User: A tryptophan on a loop stands out at the binding site of Imm1, an immunity protein from Saccharopolyspora. How does this 73-residue minibinder meet it?

Target: MRIDVWFRAFNLGGAEQHITVDNVDQVRALVDQLADADAGSAVITHSDRPLWNEQGPDHELVVAVATDGRAALSYWDQDTSRHYSRGGSEPSGGWEDEDISPPADAWVQRSELEGALAEFLRSAQRPNTVQWQPDPLPLTF

Starting binder: SESEERRARIRSRLRRLFRRFRRSFFEHAHYLKKLLKENKDPRERREYIEQWEEAVERLLKEYLEDKAEILRQ

A model of the two together, with the target as the first chain:
């Protein structure tokens, strides 16, 4: 079991980074790194999930990590339309992102993020340790 | 070194372009599924499928055009 994490490190001029995590003990360090990097949202995929049409993962878990470690999570797969975490208020100054637009009440505490990532690593399924809400602005044709 | 940085930027842009395309494709699929679940009239269902096909064709065309543009740089 392994998760692949892709993010842009804005403390490095927006250089794209790729990290693999294969042990729950690495989850806290991952969260530290995302918070310290002034990262944009991180796109996370699980190696045990099947490929979509042999082209790429059939899912994405996306996390936005504020500098204080609070986070917004987004999840979608072939069977599940995009959902966001349900939590508290957004970071001061809001959040700008190329991949997600979390609702204002999406932000969970760091410990909840860590638990969700550990669960995702173990199960390859959408974590149950956070509450979820449907995307308030779903796509139409 | 400049050449390596340019190639890395191109690869990164292509990767992000593909992710956005894949996400949009699944969003279209989920929306069609919702429309078909909510509406059982055969004429309306056929219209939704046609709209979905047109939207996916547009999405694919835009992806290929954007990909070609990135590769020209």
């Amino acid at each position: 079991m392994r998760i692949d994490v892709w993010f842009r490190a804005f403390n490095l001029g927006g250089a794209e980074q790729h990290i693999t995590v294969d042990n729950v003990d690495q989850v806290r360090a991952l969260v530290d790194q995302l918070a310290d990097a002034d990262a944009g949202s991180a796109v996370i995929t699980h190696s045990d999930r099947p490929l979509w049409n042999e082209q790429g993962p059939d899912h994405e878990l996306v996390v936005a990590v504020a500098t204080d470690g609070r986070a917004a999570l987004s999840y979608w797969d072939q069977d599940t339309s995009r959902h966001y975490s349900r939590g508290g208020s957004e970071p001061s100054g809001g959040w700008e992102d190329e991949d997600i637009s979390p609702p204002a009440d999406a932000w969970v505490q760091r410990s909840e993020l860590e638990g969700a990532l550990a669960e995702f690593l173990r199960s390859a399924q959408r974590p149950n340790t956070v509450q979820w809400q449907p995307d308030p602005l779903p796509l139409t044709f | 070194s400049e050449s390596e940085e340019r190639r890395a930027r191109i690869r990164s842009r292509l990767r992000r372009l593909f992710r956005r395309f894949r996400r949009s494709f699944f969003e279209h699929a989920h929306y069609l599924k919702k429309l078909l679940k909510e509406n059982k009239d055969p004429r309306e269902r056929r219209e939704y499928i046609e709209q979905w096909e047109e939207a996916v064709e547009r999405l694919l065309k835009e992806y290929l055009e954007d990909k070609a543009e990135i590769l020209r740089q």

Model: Every structure and binding effect described here is predicted by computation, not measured. The binder's first helix sets Phe18, Arg22, Phe25 and Phe26 against that tryptophan, target Trp52, while arginines along the helix pair with target Glu16, Glu60 and Asp99. Farther along, both binder helices gather around the target's last residue, Phe141.

User: What does Phe25→Leu/Leu35→Thr do?

Model: This variant ranks lower, so the starting sequence remains the working design. Leucine at 25 still touches target Trp52, but the small, polar threonine loses Leu35's contact with target Phe141. Reduced hydrophobic cover at either spot could be responsible.

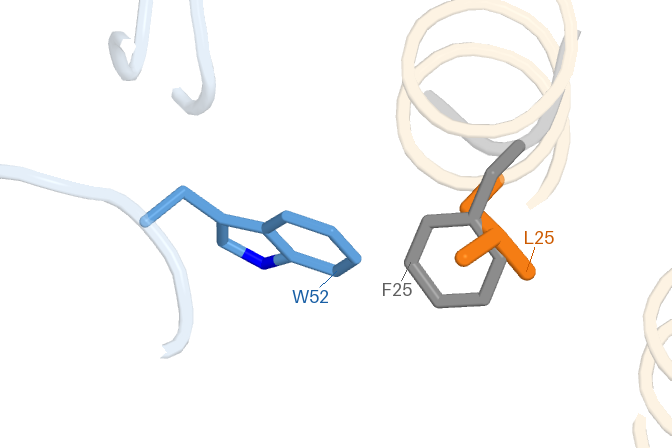
Phe25→Leu beside target Trp52, with the old side chain in gray, the new one in orange and the target in blue. Throughout, dashed lines are the polar contacts of just the one model drawn; only those that persist from model to model count as bonds in the text.

User: And Arg23→Trp/His30→Arg?

Model: The predicted effect is negative. Tryptophan still lies against target Trp76 but gives up Arg23's salt bridge and backbone hydrogen bond to target Asp99. Arginine at 30 engages the same target loop as the histidine, Asp77 to Ser81. The lost charge pair is a plausible cost, though neither replacement is tested alone.

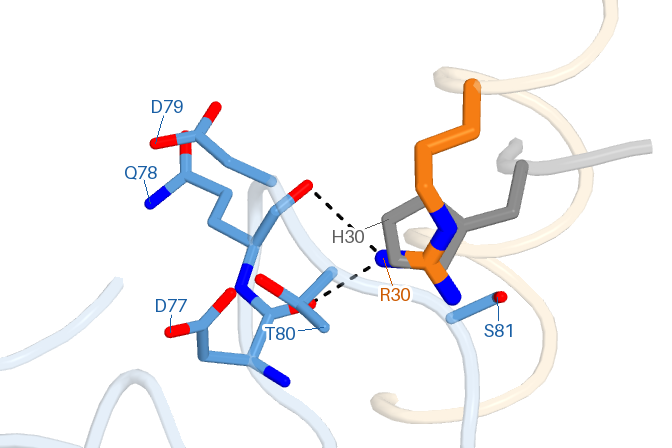
His30→Arg with target residues Asp77 through Ser81.

User: How does Arg16→Phe/His28→Phe fare?

Model: It ranks far lower. In the working design, binder Arg16 sits near the like charge of target Arg8, and binder His28 rests on target Leu139 and Phe141. The variant cannot be placed reliably on the target, so there are no new contacts to explain the drop.

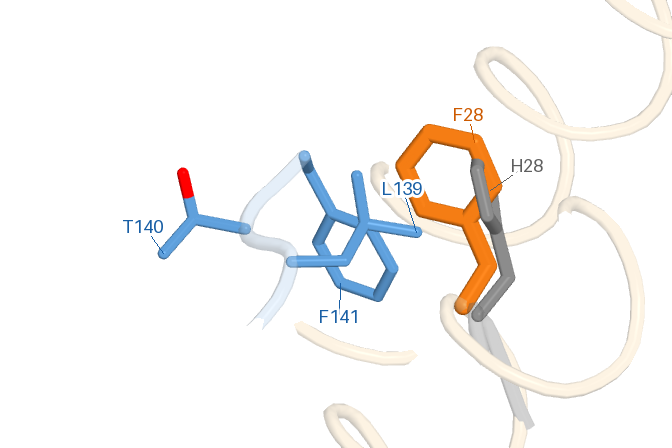
His28→Phe, overlaid on the working design's pose, with target Leu139, Thr140 and Phe141.

User: What about Leu35→Phe/Trp52→Phe in the binder?

Model: The pair is predicted to bind much worse. Position 35 loses its hold on target Phe141. On the second helix, the phenylalanine replacing the binder's own Trp52 still meets Phe141, and binder Tyr48 and Ala55 join it. These modest shifts do not account for so large a loss.

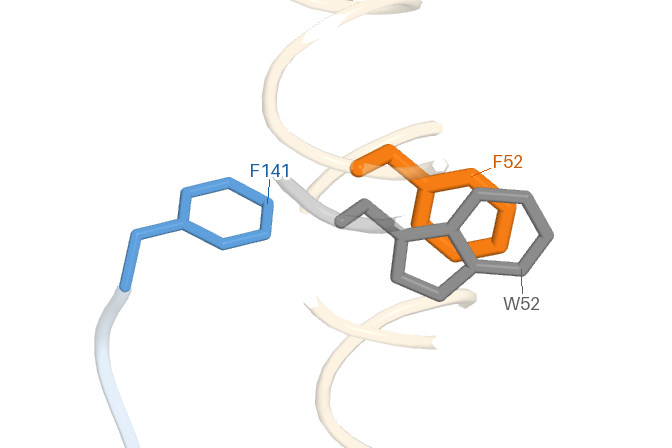
Binder Trp52→Phe next to target Phe141.

User: What happens with Phe26→Arg?

Model: It is computed to be strongly unfavorable. Binder Phe26 nestles against target Trp52, Trp76 and Gln78, and with arginine there, no dependable bound arrangement emerges. As this is a single replacement, the loss belongs to position 26, probably because a flat, nonpolar ring suits the two tryptophans better than a charged chain.

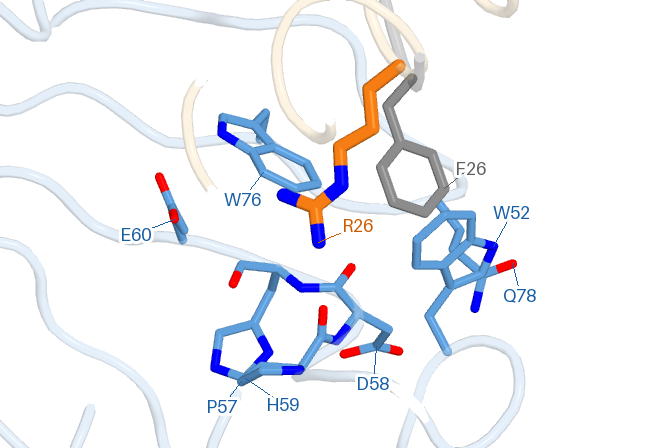
Phe26→Arg, overlaid on the working design's pose, among target residues including Trp52, Trp76 and Gln78.

User: And Arg23→Glu/Tyr31→Glu?

Model: This variant is inferior by the score. Position 23 trades its salt bridge with target Asp99 for one with target Arg82, which binder Glu27 then loses. Glutamate at 31 keeps the tyrosine's contact with target Phe141 but not Thr140. Either the charge reversal or an acid beside a nonpolar ring might hurt.

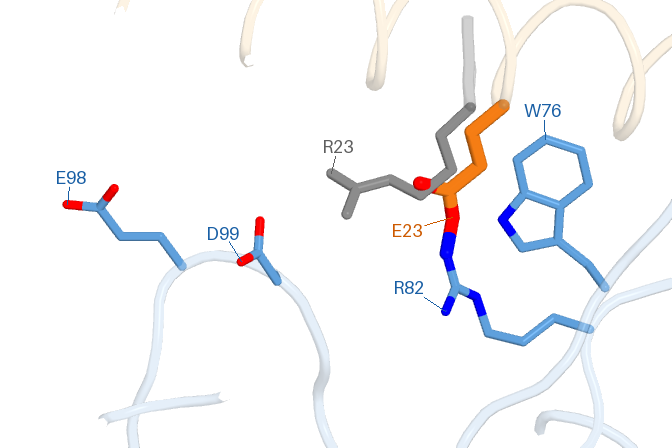
Arg23→Glu with target Trp76, Arg82, Glu98 and Asp99.

User: What comes of Arg15→Gly?

Model: The ranking is essentially unchanged, and the working design keeps its arginine. Glycine gives up the contact with target Trp6 and the salt bridge to target Glu16, but binder Arg16 takes over that bridge. A neighbor able to stand in may be why Arg15 appears dispensable.

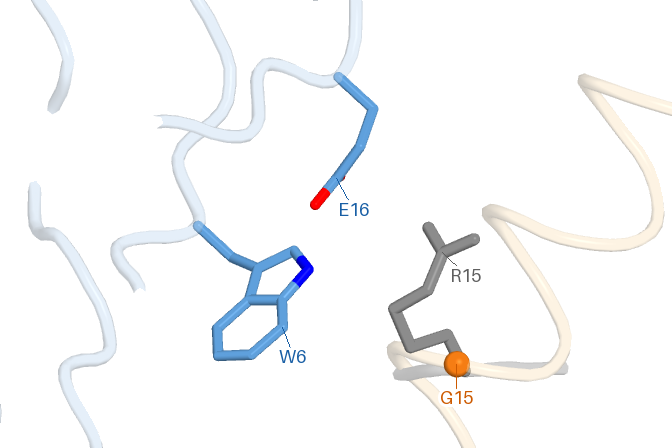
Arg15→Gly beside target Trp6 and Glu16.

User: How about Arg15→Gln/Leu35→Asn?

Model: It is predicted to bind worse. Glutamine only grazes target Trp6, and binder Arg16 again picks up target Glu16. Asparagine at 35 loses target Phe141, as do binder Gln51 and Trp52. Since removing the side chain at 15 is tolerated, suspicion falls on the polar residue at 35.

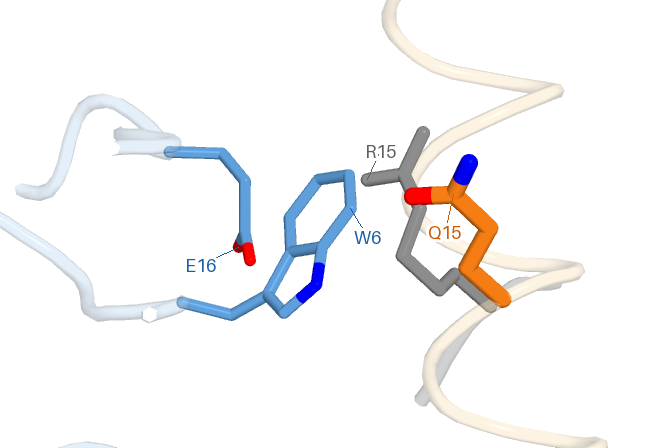
Arg15→Gln beside target Trp6 and Glu16.

User: What does Arg22→Lys do?

Model: It ranks higher and becomes the working design. Lysine preserves the arginine's contacts with target Trp52 and Trp76 and its hydrogen bond to the backbone of target Pro57. It lets go of target Glu60, which now pairs with binder Arg23. The slimmer cation may fit better between the rings while its neighbor satisfies the acid.

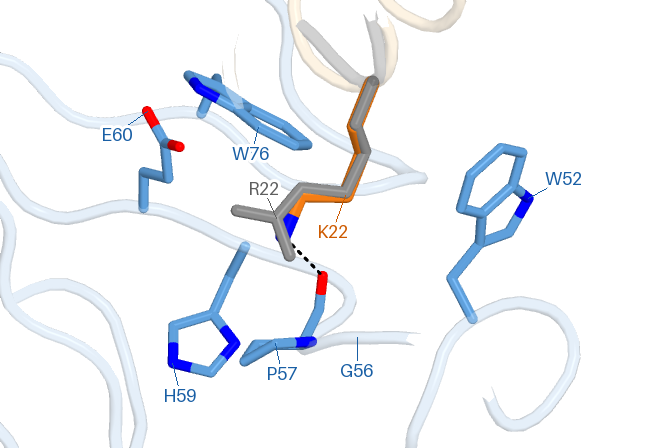
Arg22→Lys among target residues including Trp52, Pro57, Glu60 and Trp76.

User: And Arg19→Glu/Phe26→His?

Model: The predicted effect is strongly negative. Binder Arg19 pairs with target Glu16 and touches Val43 and Glu60, whereas glutamate loses those contacts and puts a like charge near Glu60. Histidine at 26 keeps the phenylalanine's partners but is more polar. Repulsion and poorer packing could both contribute.

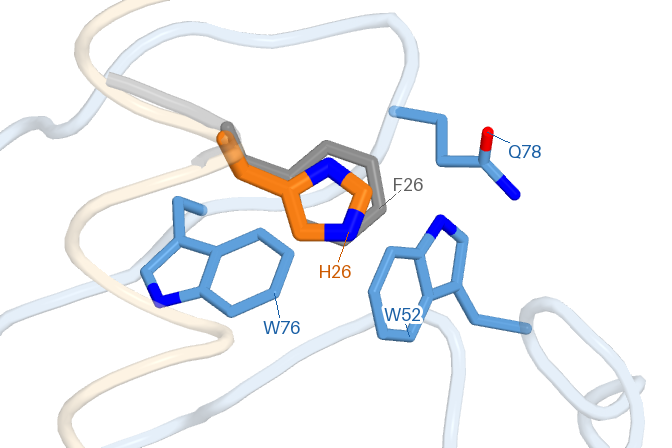
Phe26→His with target Trp52, Trp76 and Gln78.

User: How does Ser12→Ala/Arg15→Lys compare?

Model: It ranks lower than the working design. Alanine cannot make the serine's hydrogen bond to target Glu16, and lysine stays on target Trp6 without bridging to Glu16. Yet Arg15→Gly loses both links at no evident cost, with binder Arg16 stepping in each time, so these contacts leave the result unexplained.

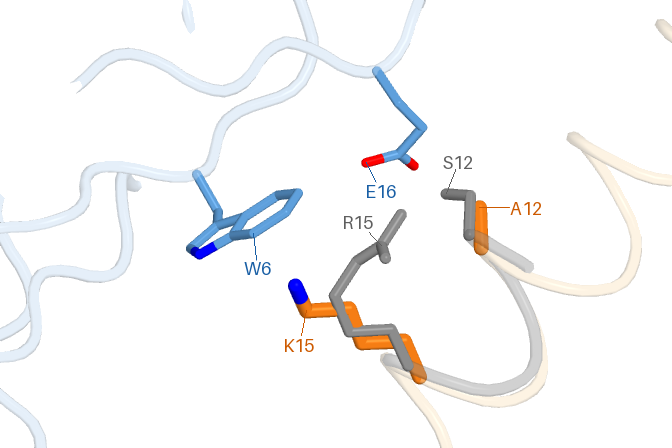
Ser12→Ala/Arg15→Lys beside target Trp6 and Glu16.

User: What about Glu27→Asp/Gln51→Met?

Model: This variant is superior by the score, and both replacements join the working design. The shorter aspartate keeps the salt bridge to target Arg82 and the contact with Leu139, but no longer sits near the like charge of target Asp135. On the second helix, methionine offers target Phe141 a greasier partner than glutamine. Either or both may supply the gain.

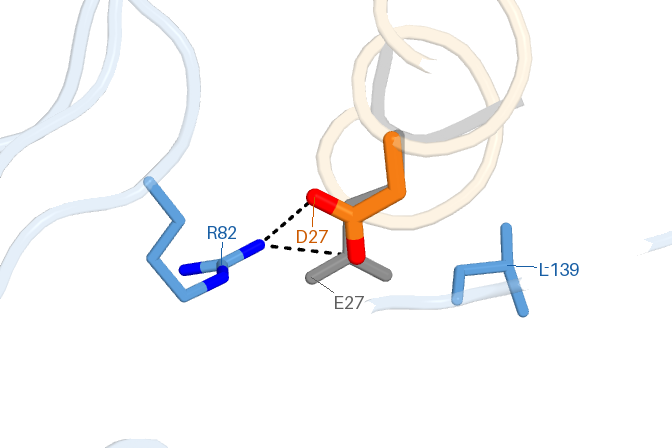
Glu27→Asp with target Arg82 and Leu139.

User: And Leu32→Tyr/Lys33→Arg?

Model: The pair is computed to be unfavorable. Both positions lie at the edge of the interface. Tyrosine loses the leucine's faint touch on target Phe141, while arginine turns a glancing contact into a hydrogen bond with the backbone of target Gln78. Losses elsewhere, including binder Arg16's bridge to target Glu98, may outweigh that bond.

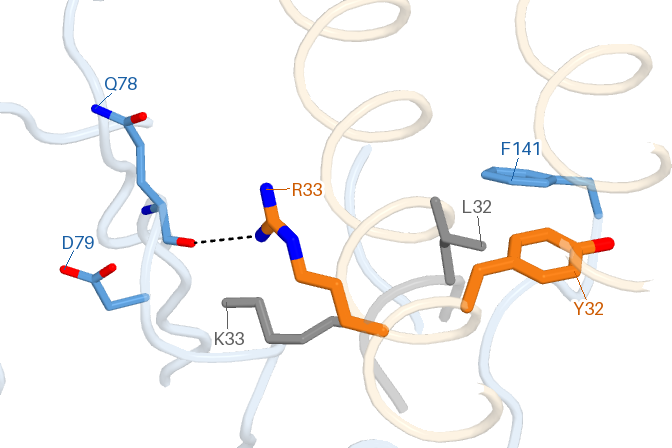
Leu32→Tyr/Lys33→Arg with target Gln78, Asp79 and Phe141.

User: What happens with Lys22→Asp/Ala55→Leu?

Model: It is predicted to bind far worse. Aspartate retains target Trp76 but loses target Trp52 and the hydrogen bond to Pro57. Leucine, on the second helix, makes fuller contact with target Phe141 than alanine does. The short acid is the likelier cause, since it cannot donate that bond, though the leucine is not ruled out.

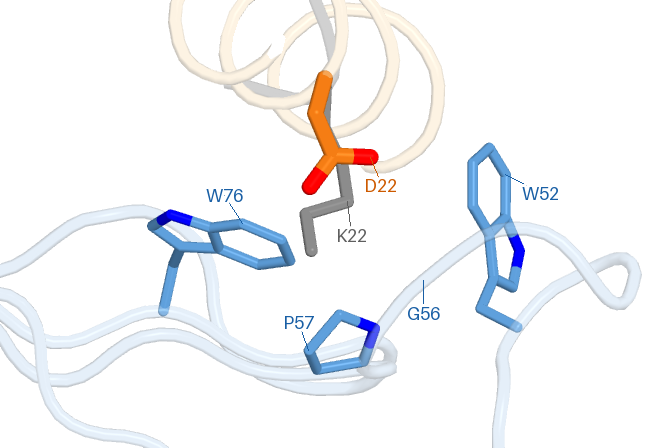
Lys22→Asp with target Trp52, Gly56, Pro57 and Trp76.

User: How does Arg16→Glu/Leu35→Arg fare?

Model: By the score, it is greatly inferior. An acid at 16 might seem suited to nearby target Arg8, but it forms no lasting contact, and the arginine's bridge to target Glu98 disappears. Arginine at 35 loses target Phe141, and binder Arg19 shifts from target Trp6 and Glu16 toward Glu60 and Asp99. The cost may come from both ends of the interface.

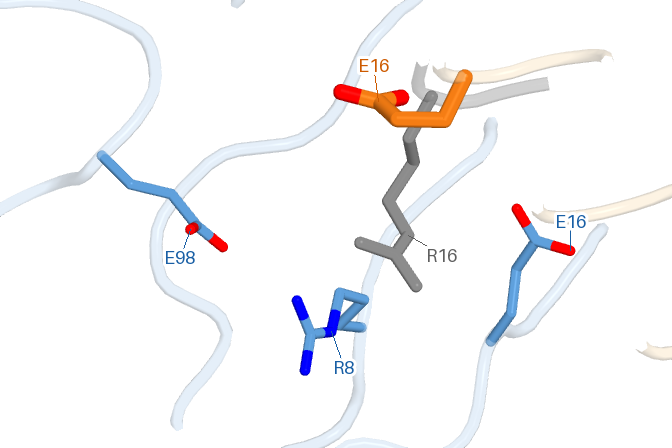
Arg16→Glu with target Arg8, Glu16 and Glu98.

User: And Arg23→Phe/Phe25→Tyr?

Model: This variant ranks lower. Phenylalanine at 23 lies against target Trp76, Arg82 and Leu139 but forfeits the salt bridges to target Glu60 and Asp99. Tyrosine at 25 maintains the contact with target Trp52. As with tryptophan at 23, a ring seems a poor substitute for the positive charge, although the tyrosine may share the blame.

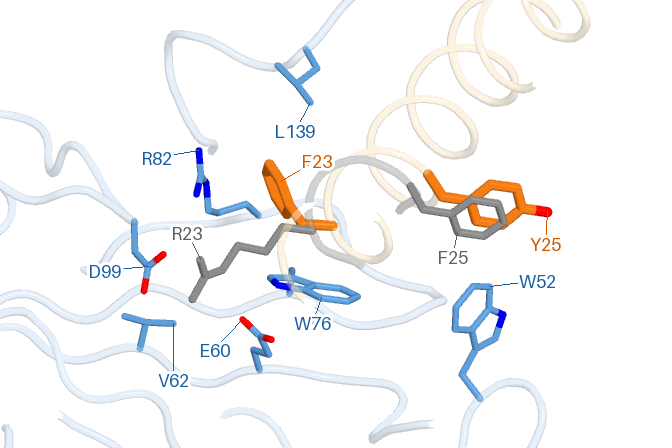
Arg23→Phe/Phe25→Tyr among target residues including Trp52, Glu60, Trp76 and Asp99.

User: Which design is best overall, and what does this target want from a binder?

Model: The best carries Arg22→Lys/Glu27→Asp/Gln51→Met. It ranks higher than the start, and its interface is modelled with confidence.

Final binder: SESEERRARIRSRLRRLFRRFKRSFFDHAHYLKKLLKENKDPRERREYIEMWEEAVERLLKEYLEDKAEILRQ

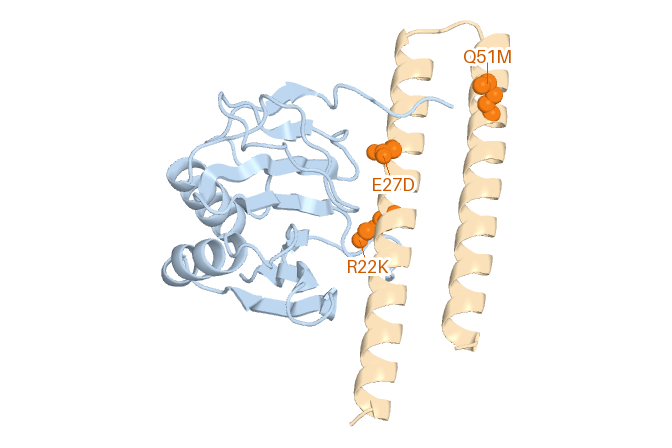
The final complex, with the target in pale blue, the binder in pale orange and the side chains that differ from the start as orange spheres.

The predictions favor a helix that combines aromatic packing with well-placed positive charge. The clearest evidence, from single replacements, supports phenylalanine at binder position 26 and lysine at 22, both against target Trp52 and Trp76.

Paired replacements give less certain support to arginines at binder 19 and 23, facing target Glu16, Glu60 and Asp99, and to a short acid at 27, facing target Arg82. Around target Phe141, the favored design offers a largely nonpolar cradle of Tyr31, Leu35, Met51 and Trp52. Every replacement of Leu35 loses that contact and ranks lower, though always alongside another change. Binder position 15 can lose its side chain with little predicted effect.

The predictions argue against acids at binder 19, 22 or 23, aromatic rings at 23, arginine at 26, and polar or bulkier residues at 35. They also caution against trusting an added contact by itself, since several variants gain one and still rank lower.